Interviewer: The binder covers a patch of helix, strand and loop on an RTX toxin-activating lysine-acyltransferase from Paracoccaceae.

The target sequence is MNNPAKTPIDPEFPSPEKLRAYGDFVFLALRSPHHRQMNMTGLEQAFDAPISLGQFRIFRFDDIPRGLFTWAYLGPEAEHRLVGGQSLRPQDWRSGEHLWLIDLIAPYPGLIRGMSRWIMQKGNFAKRDFYFRRVKDGDKTRRILHVDLDHPTKKARMLSNRDFPG

The starting design, an 80-residue minibinder, is MKSLEELDEEFWELVEEYWEKDDEEDDEDDEELKEKIQERYDLIFQIMDIFFNIDFEDEEIRERQMEEIEELLDELKELR

What is that surface like?

Designer: It mixes positive charges, including R113, R117, R134, R143, K154 and K155, with hydrophobic residues such as M120, V147 and M158. The binder meets it with its first two helices and the loop between them. Every structure and binding outcome here is a computer prediction, not a measurement.

Interviewer: Binder E25, in that loop, hydrogen-bonds through its backbone to target R142. How does E25→M alter recognition?

Designer: Predicted recognition is essentially unchanged, so the starting design stays. Methionine keeps the bond, presumably because it doesn't depend on the glutamate side chain.

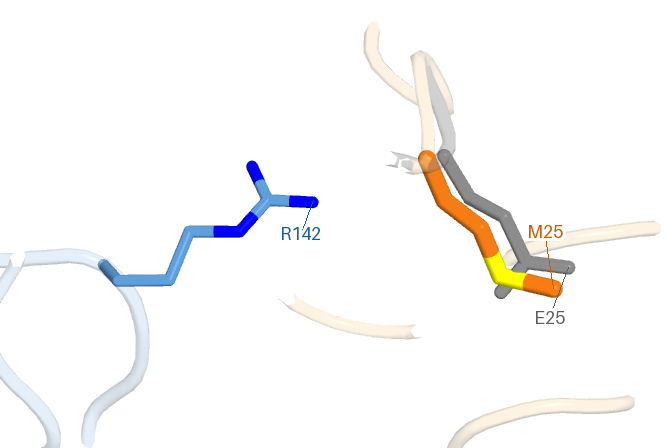
E25→M beside target R142, with the old side chain gray, the new one orange and the target's residues blue. The close-ups each come from a single predicted structure, whose polar contacts are dashed; the text follows the consensus of the predictions, so the two can differ.

Interviewer: Take D22→N, E25→S and Q38→M together. Binder D22, in helix 1, forms salt bridges with target R134 and R143, while Q38, in helix 2, bonds to the backbone of target A156 and M158. Does this candidate bind more or less avidly?

Designer: Far less avidly, the model suggests, and it is dropped. No reliable binding arrangement emerges. Losing D22's charge or Q38's polar amide could explain that, but the substitutions can't be separated.

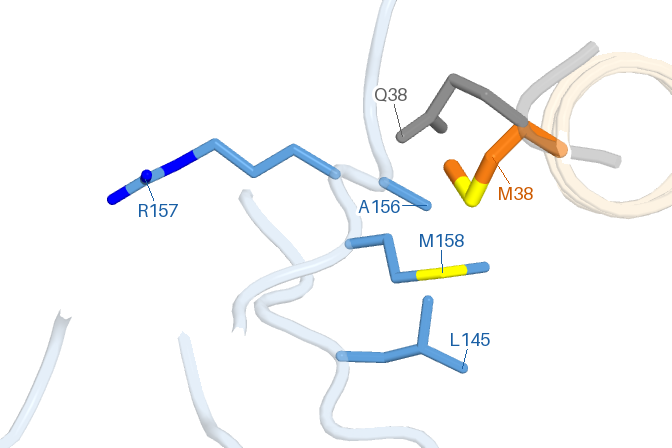
Q38→M with target L145, A156, R157 and M158.

Interviewer: What about E9→D, D23→E and K34→W? In helix 1, E9 has no steady partner and D23 pairs with target R134. K34, in helix 2, grazes target M158. Do they enhance binding?

Designer: Yes, they enhance predicted binding, and this becomes the best design so far. D9 gains a salt bridge to target R113, E23 keeps the one to R134, and W34 lies against M158 and L159. Both the added charge pair and the broad ring on hydrophobic surface may contribute.

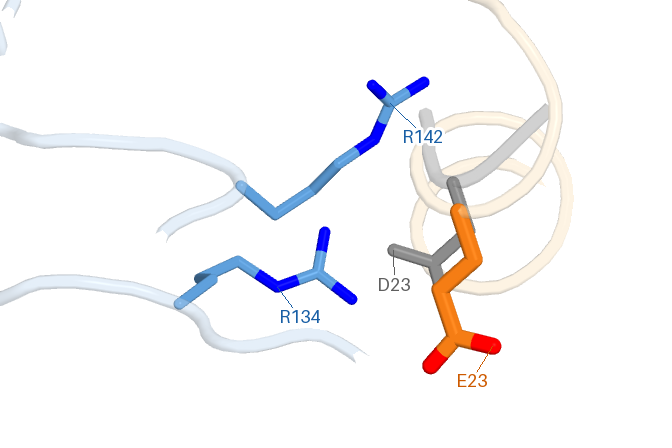
D23→E with target R134 and R142.

Interviewer: Is that binder improved by Q38→I, F45→R and F51→Y, all in helix 2? Q38 still bonds to the target's backbone, F45 rests on target M120, V147 and A156, and F51 only brushes R117.

Designer: It appears not; predicted binding worsens sharply, and none is kept. The model cannot place this candidate with confidence. Arginine would bring positive charge into a hydrophobic spot on an already basic surface, and isoleucine can't make Q38's side-chain bonds. Either could be responsible.

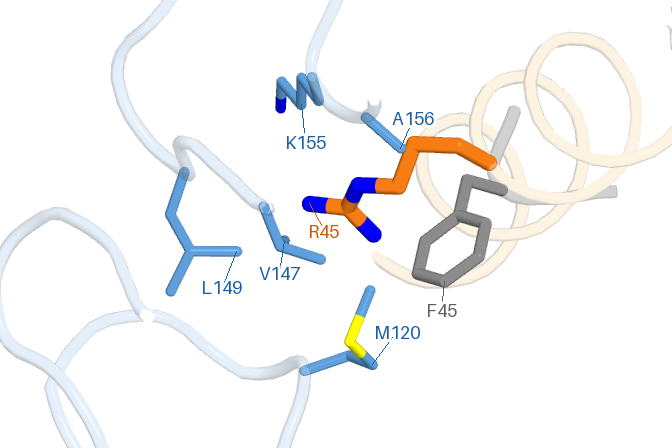
F45→R with target M120, V147, L149, K155 and A156.

Interviewer: Also in helix 2, consider Q38→D, M48→K and F52→A. Q38 has its bonds to the target's backbone, M48 has no consistent contact, and F52 leans on target S116, R117 and M120. What happens to recognition?

Designer: Predicted recognition improves, and all three join the best design so far. D38 forms a salt bridge with target K154 and still bonds to M158's backbone. K48 lies against M120 and hydrogen-bonds to Q121, while A52 loses its predecessor's contacts. The binder shifts, its D8 and D9 giving up R113 and D8 pairing with R117. An acid near K154 makes chemical sense, though the gain belongs to the whole set.

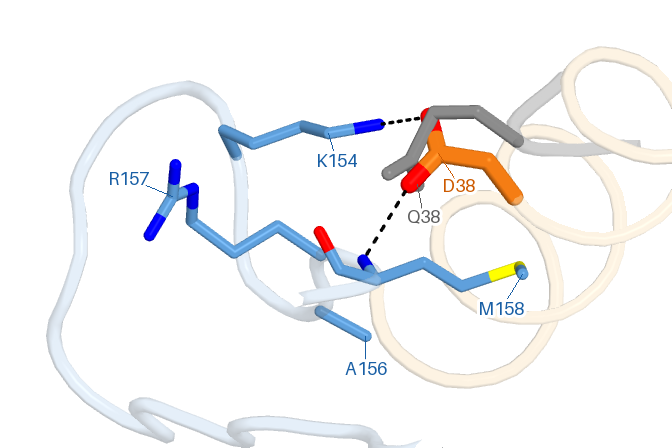
Q38→D with target K154, A156, R157 and M158.

Interviewer: Binder E16, in helix 1, pairs with target R113 and bonds to G110's backbone. In helix 2, D38 pairs with target K154 and D49 with K155. After E16→F, D38→N and D49→Y, is binding more or less avid?

Designer: Much less avid in the prediction, so the candidate is set aside. It has no dependable bound position. Three acids that paired with basic residues disappear at once, a plausible cause, although they needn't matter equally.

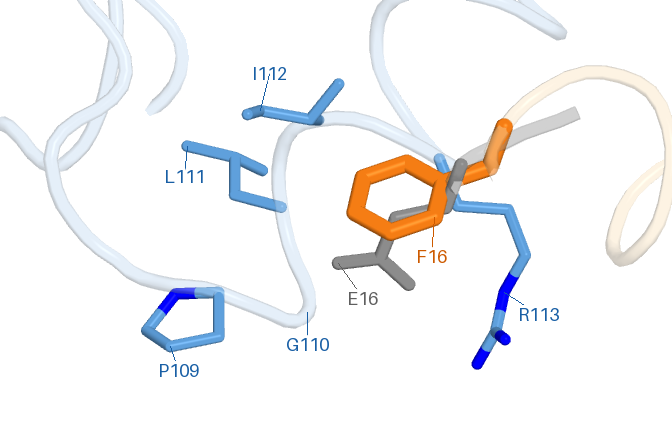
E16→F with target P109, G110, L111, I112 and R113.

Interviewer: Binder E68, in helix 3, makes no lasting contact with the target. Does E68→K enhance binding?

Designer: No, computed binding is about the same, and E68 stays. Lysine finds no partner either, so the position is probably too remote for its charge to matter much.

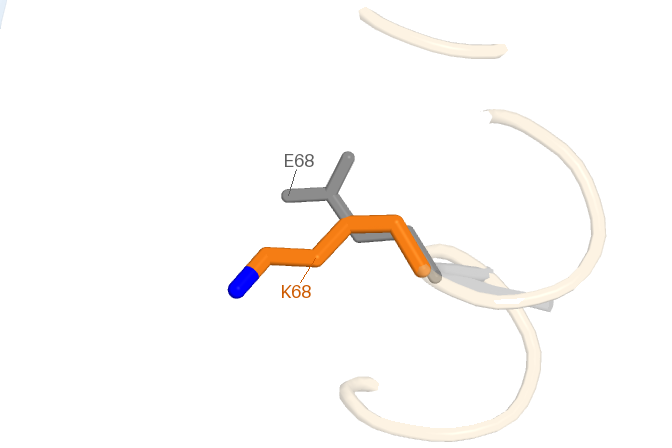
E68→K, with no target residue near enough to draw.

Interviewer: Binder D8 pairs with target R117, E16 with R113, and F45 sits among M120, V147, L149 and A156. Is the binder improved by D8→W, E16→W and F45→L?

Designer: It appears not; modelled binding falls steeply, and these are discarded. No convincing complex forms. Bulky rings replace two acids facing arginines, and leucine may fill the hydrophobic patch less fully than phenylalanine. I can't single out a cause.

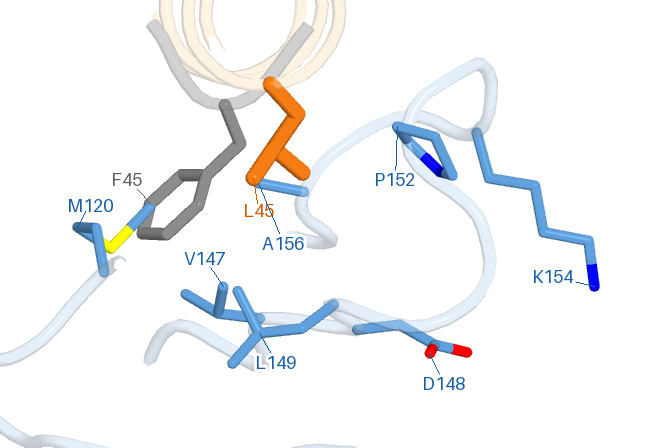
F45→L with target M120, V147, D148, L149, P152, K154 and A156.

Interviewer: How does D49→Y alone alter recognition? The aspartate lies against target K155 and forms a salt bridge with it.

Designer: Recognition is predicted to improve, making this the best design so far. Y49 contacts target M120, L149 and K155, and binder D8 and D9 regain their bridges to R113. Covering hydrophobic surface with a ring seems worth more here than the lost charge pair. That also points to E16→F or D38→N as the trouble in the earlier combination.

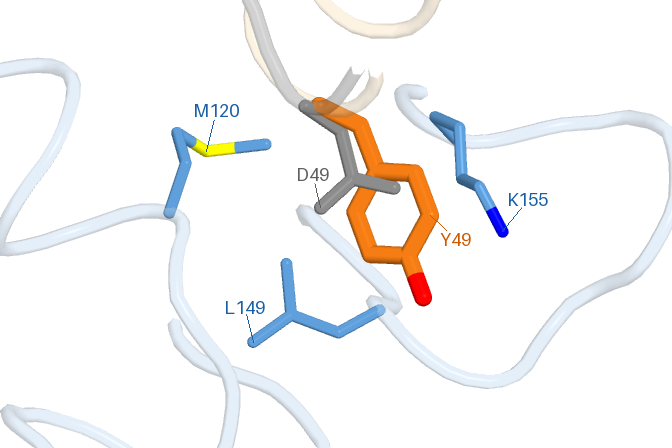
D49→Y with target M120, L149 and K155.

Interviewer: Now E25→D, D42→Q and A52→K. E25 has its backbone bond to target R142. In helix 2, D42 bonds to the backbone of target K155 and A156, and A52 now touches R117 and M120. More avid or less?

Designer: Far less, by the prediction, and nothing carries forward. The binder's placement becomes uncertain. Glutamine may be too long to preserve D42's bonds, and lysine would put positive charge beside R117, but neither is tested alone.

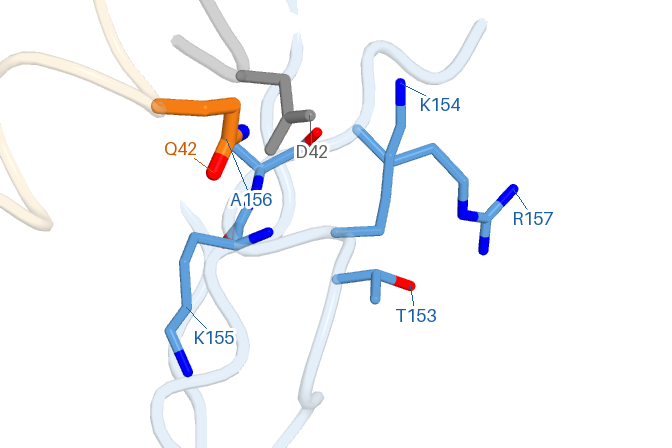
D42→Q with target T153, K154, K155, A156 and R157.

Interviewer: Binder D8 bridges target R113 and R117, E23 bridges R134, and F51 skims R117. Does the candidate with D8→P, E23→I and F51→D enhance binding?

Designer: No, it greatly reduces predicted binding and isn't retained. The model settles on no trustworthy complex. Two acids lose their charge pairs, proline can disrupt helix 1, and replacing F51 might disturb the binder's own packing. Any of these could contribute.

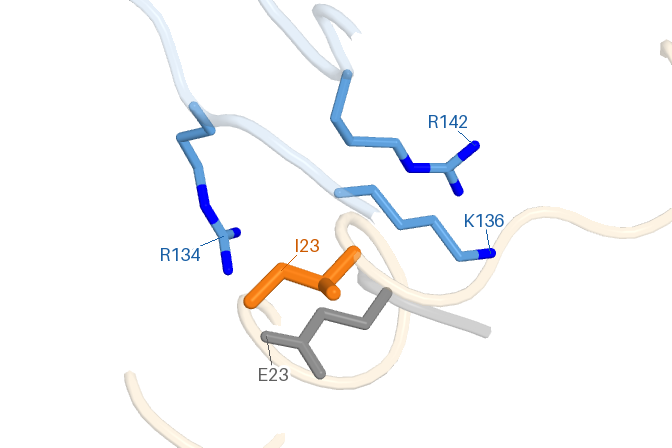
E23→I with target R134, K136 and R142.

Interviewer: In helix 1, W12 rests on target I112, R113 and S116, and W19 on R134. Y49 covers target M120, L149 and K155. Is the binder improved by W12→Y, W19→E and Y49→W?

Designer: It appears not; computed binding is far worse, so all three original rings stay. No clear docking position remains. Tryptophan can lie flat along an arginine, which glutamate can't imitate despite its complementary charge. The ring size at 12 or 49 could matter too.

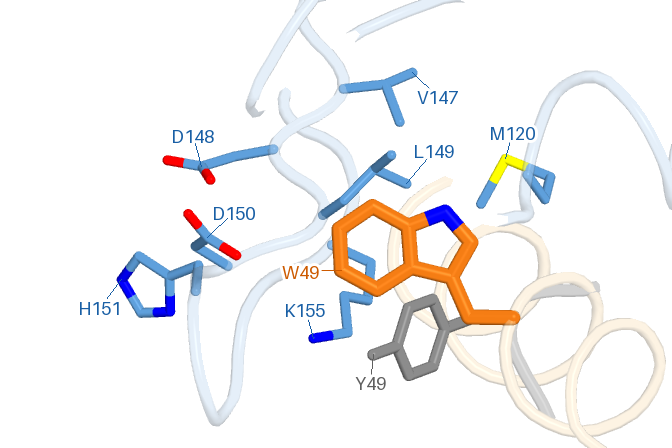
Y49→W with target M120, V147, D148, L149, D150, H151 and K155.

Interviewer: Binder F45 nestles against target M120, F132, V147, K155 and A156. What does F45→Y do to recognition?

Designer: Predicted recognition is much the same, and phenylalanine stays. Tyrosine touches the same residues, suggesting that the ring does the work and the hydroxyl is simply tolerated.

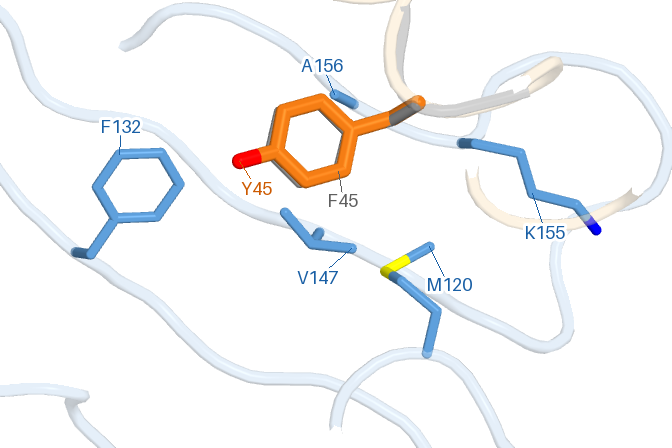
F45→Y with target M120, F132, V147, K155 and A156.

Interviewer: Binder D38 pairs with target K154 and bonds to M158's backbone. After D38→Q, which restores the starting residue, is binding more or less avid?

Designer: Much less avid, the model indicates, so D38 stays. The binder shifts, leaving Q38 just grazing target P109 and G110, and binder D42 loses its bond to A156's backbone. The short, charged aspartate probably holds helix 2 in register. Glutamine did bond to the target's backbone in the starting design, so its effect seems to depend on the other substitutions.

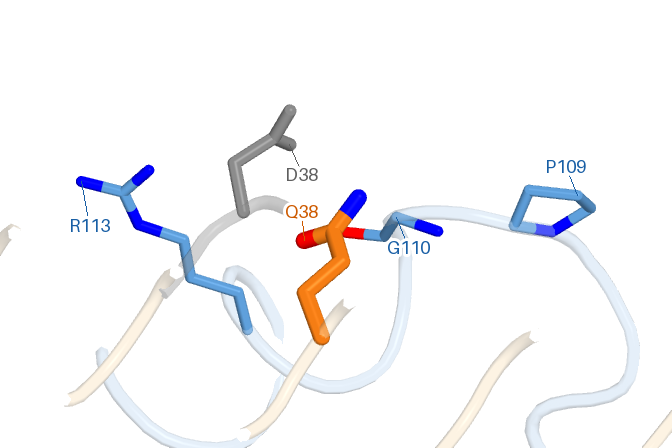
D38→Q with target P109, G110 and R113.

Interviewer: Binder D22 bridges target R134 and R143. Does D22→E enhance binding?

Designer: No, predicted binding is practically unaltered, and D22 is kept. Glutamate preserves both bridges. Binder Y41 gains contact with those arginines, while E23 loses its bridge to R134. Either acid seems to serve, with neighbouring gains and losses perhaps cancelling.

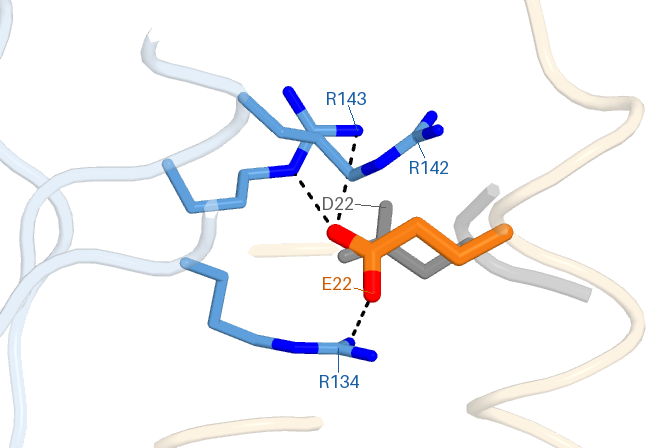
D22→E with target R134, R142 and R143.

Interviewer: Binder K48 lies against target M120. Is the binder improved by K48→N?

Designer: It appears not; predicted binding hardly changes, and K48 remains. Asparagine keeps contact with M120 and hydrogen-bonds to target S116 and R117, while a few contacts elsewhere come and go. Extra hydrogen bonds need not bring a gain, perhaps because they replace bonds to water.

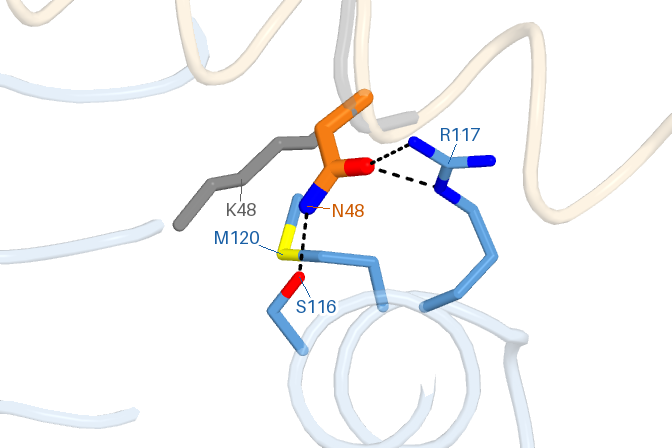
K48→N with target S116, R117 and M120.

Interviewer: Which design is best overall?

Designer: The one carrying E9→D, D23→E, K34→W, Q38→D, M48→K, D49→Y and F52→A. It is predicted to bind far better than the start, with a confidently modelled interface.

Its sequence is MKSLEELDDEFWELVEEYWEKDEEEDDEDDEELWEKIDERYDLIFQIKYIFANIDFEDEEIRERQMEEIEELLDELKELR

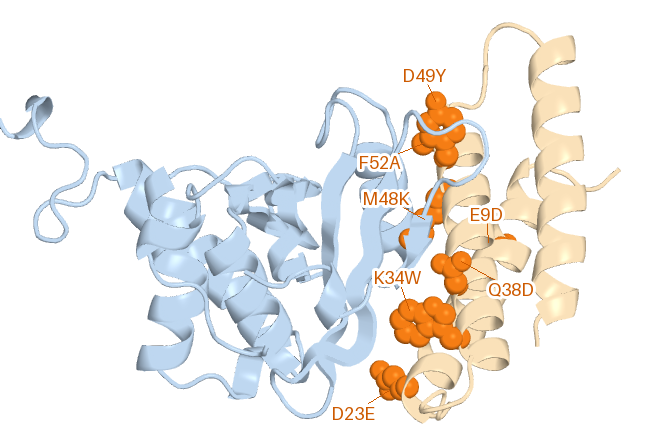
The whole final complex, with the target pale blue, the binder pale orange and side chains that differ from the start as orange spheres.

Interviewer: So what does this target want from a binder?

Designer: The predictions favor acids facing its basic residues and rings covering its hydrophobic ones. Binder D8 and D9 meet target R113, with D8 also reaching R117, while D22, E23 and D27 serve the R134 and R143 cluster. D38 pairs with K154, and D42 bonds to the nearby backbone. Among the rings, F45 and Y49 cover the patch around target M120, W34 and Y41 lie on M158, and W12 and W19 rest along arginines.

The clearest single-substitution evidence favors aspartate over glutamine at binder position 38 and tyrosine over aspartate at 49. Position 22 accepts either acid and 45 either phenylalanine or tyrosine, while 25, 48 and 68 show some latitude. The predictions argue against removing several paired acids at once, putting positive charge at 45 or 52, or swapping out the tryptophans, though those cautions rest on combined substitutions.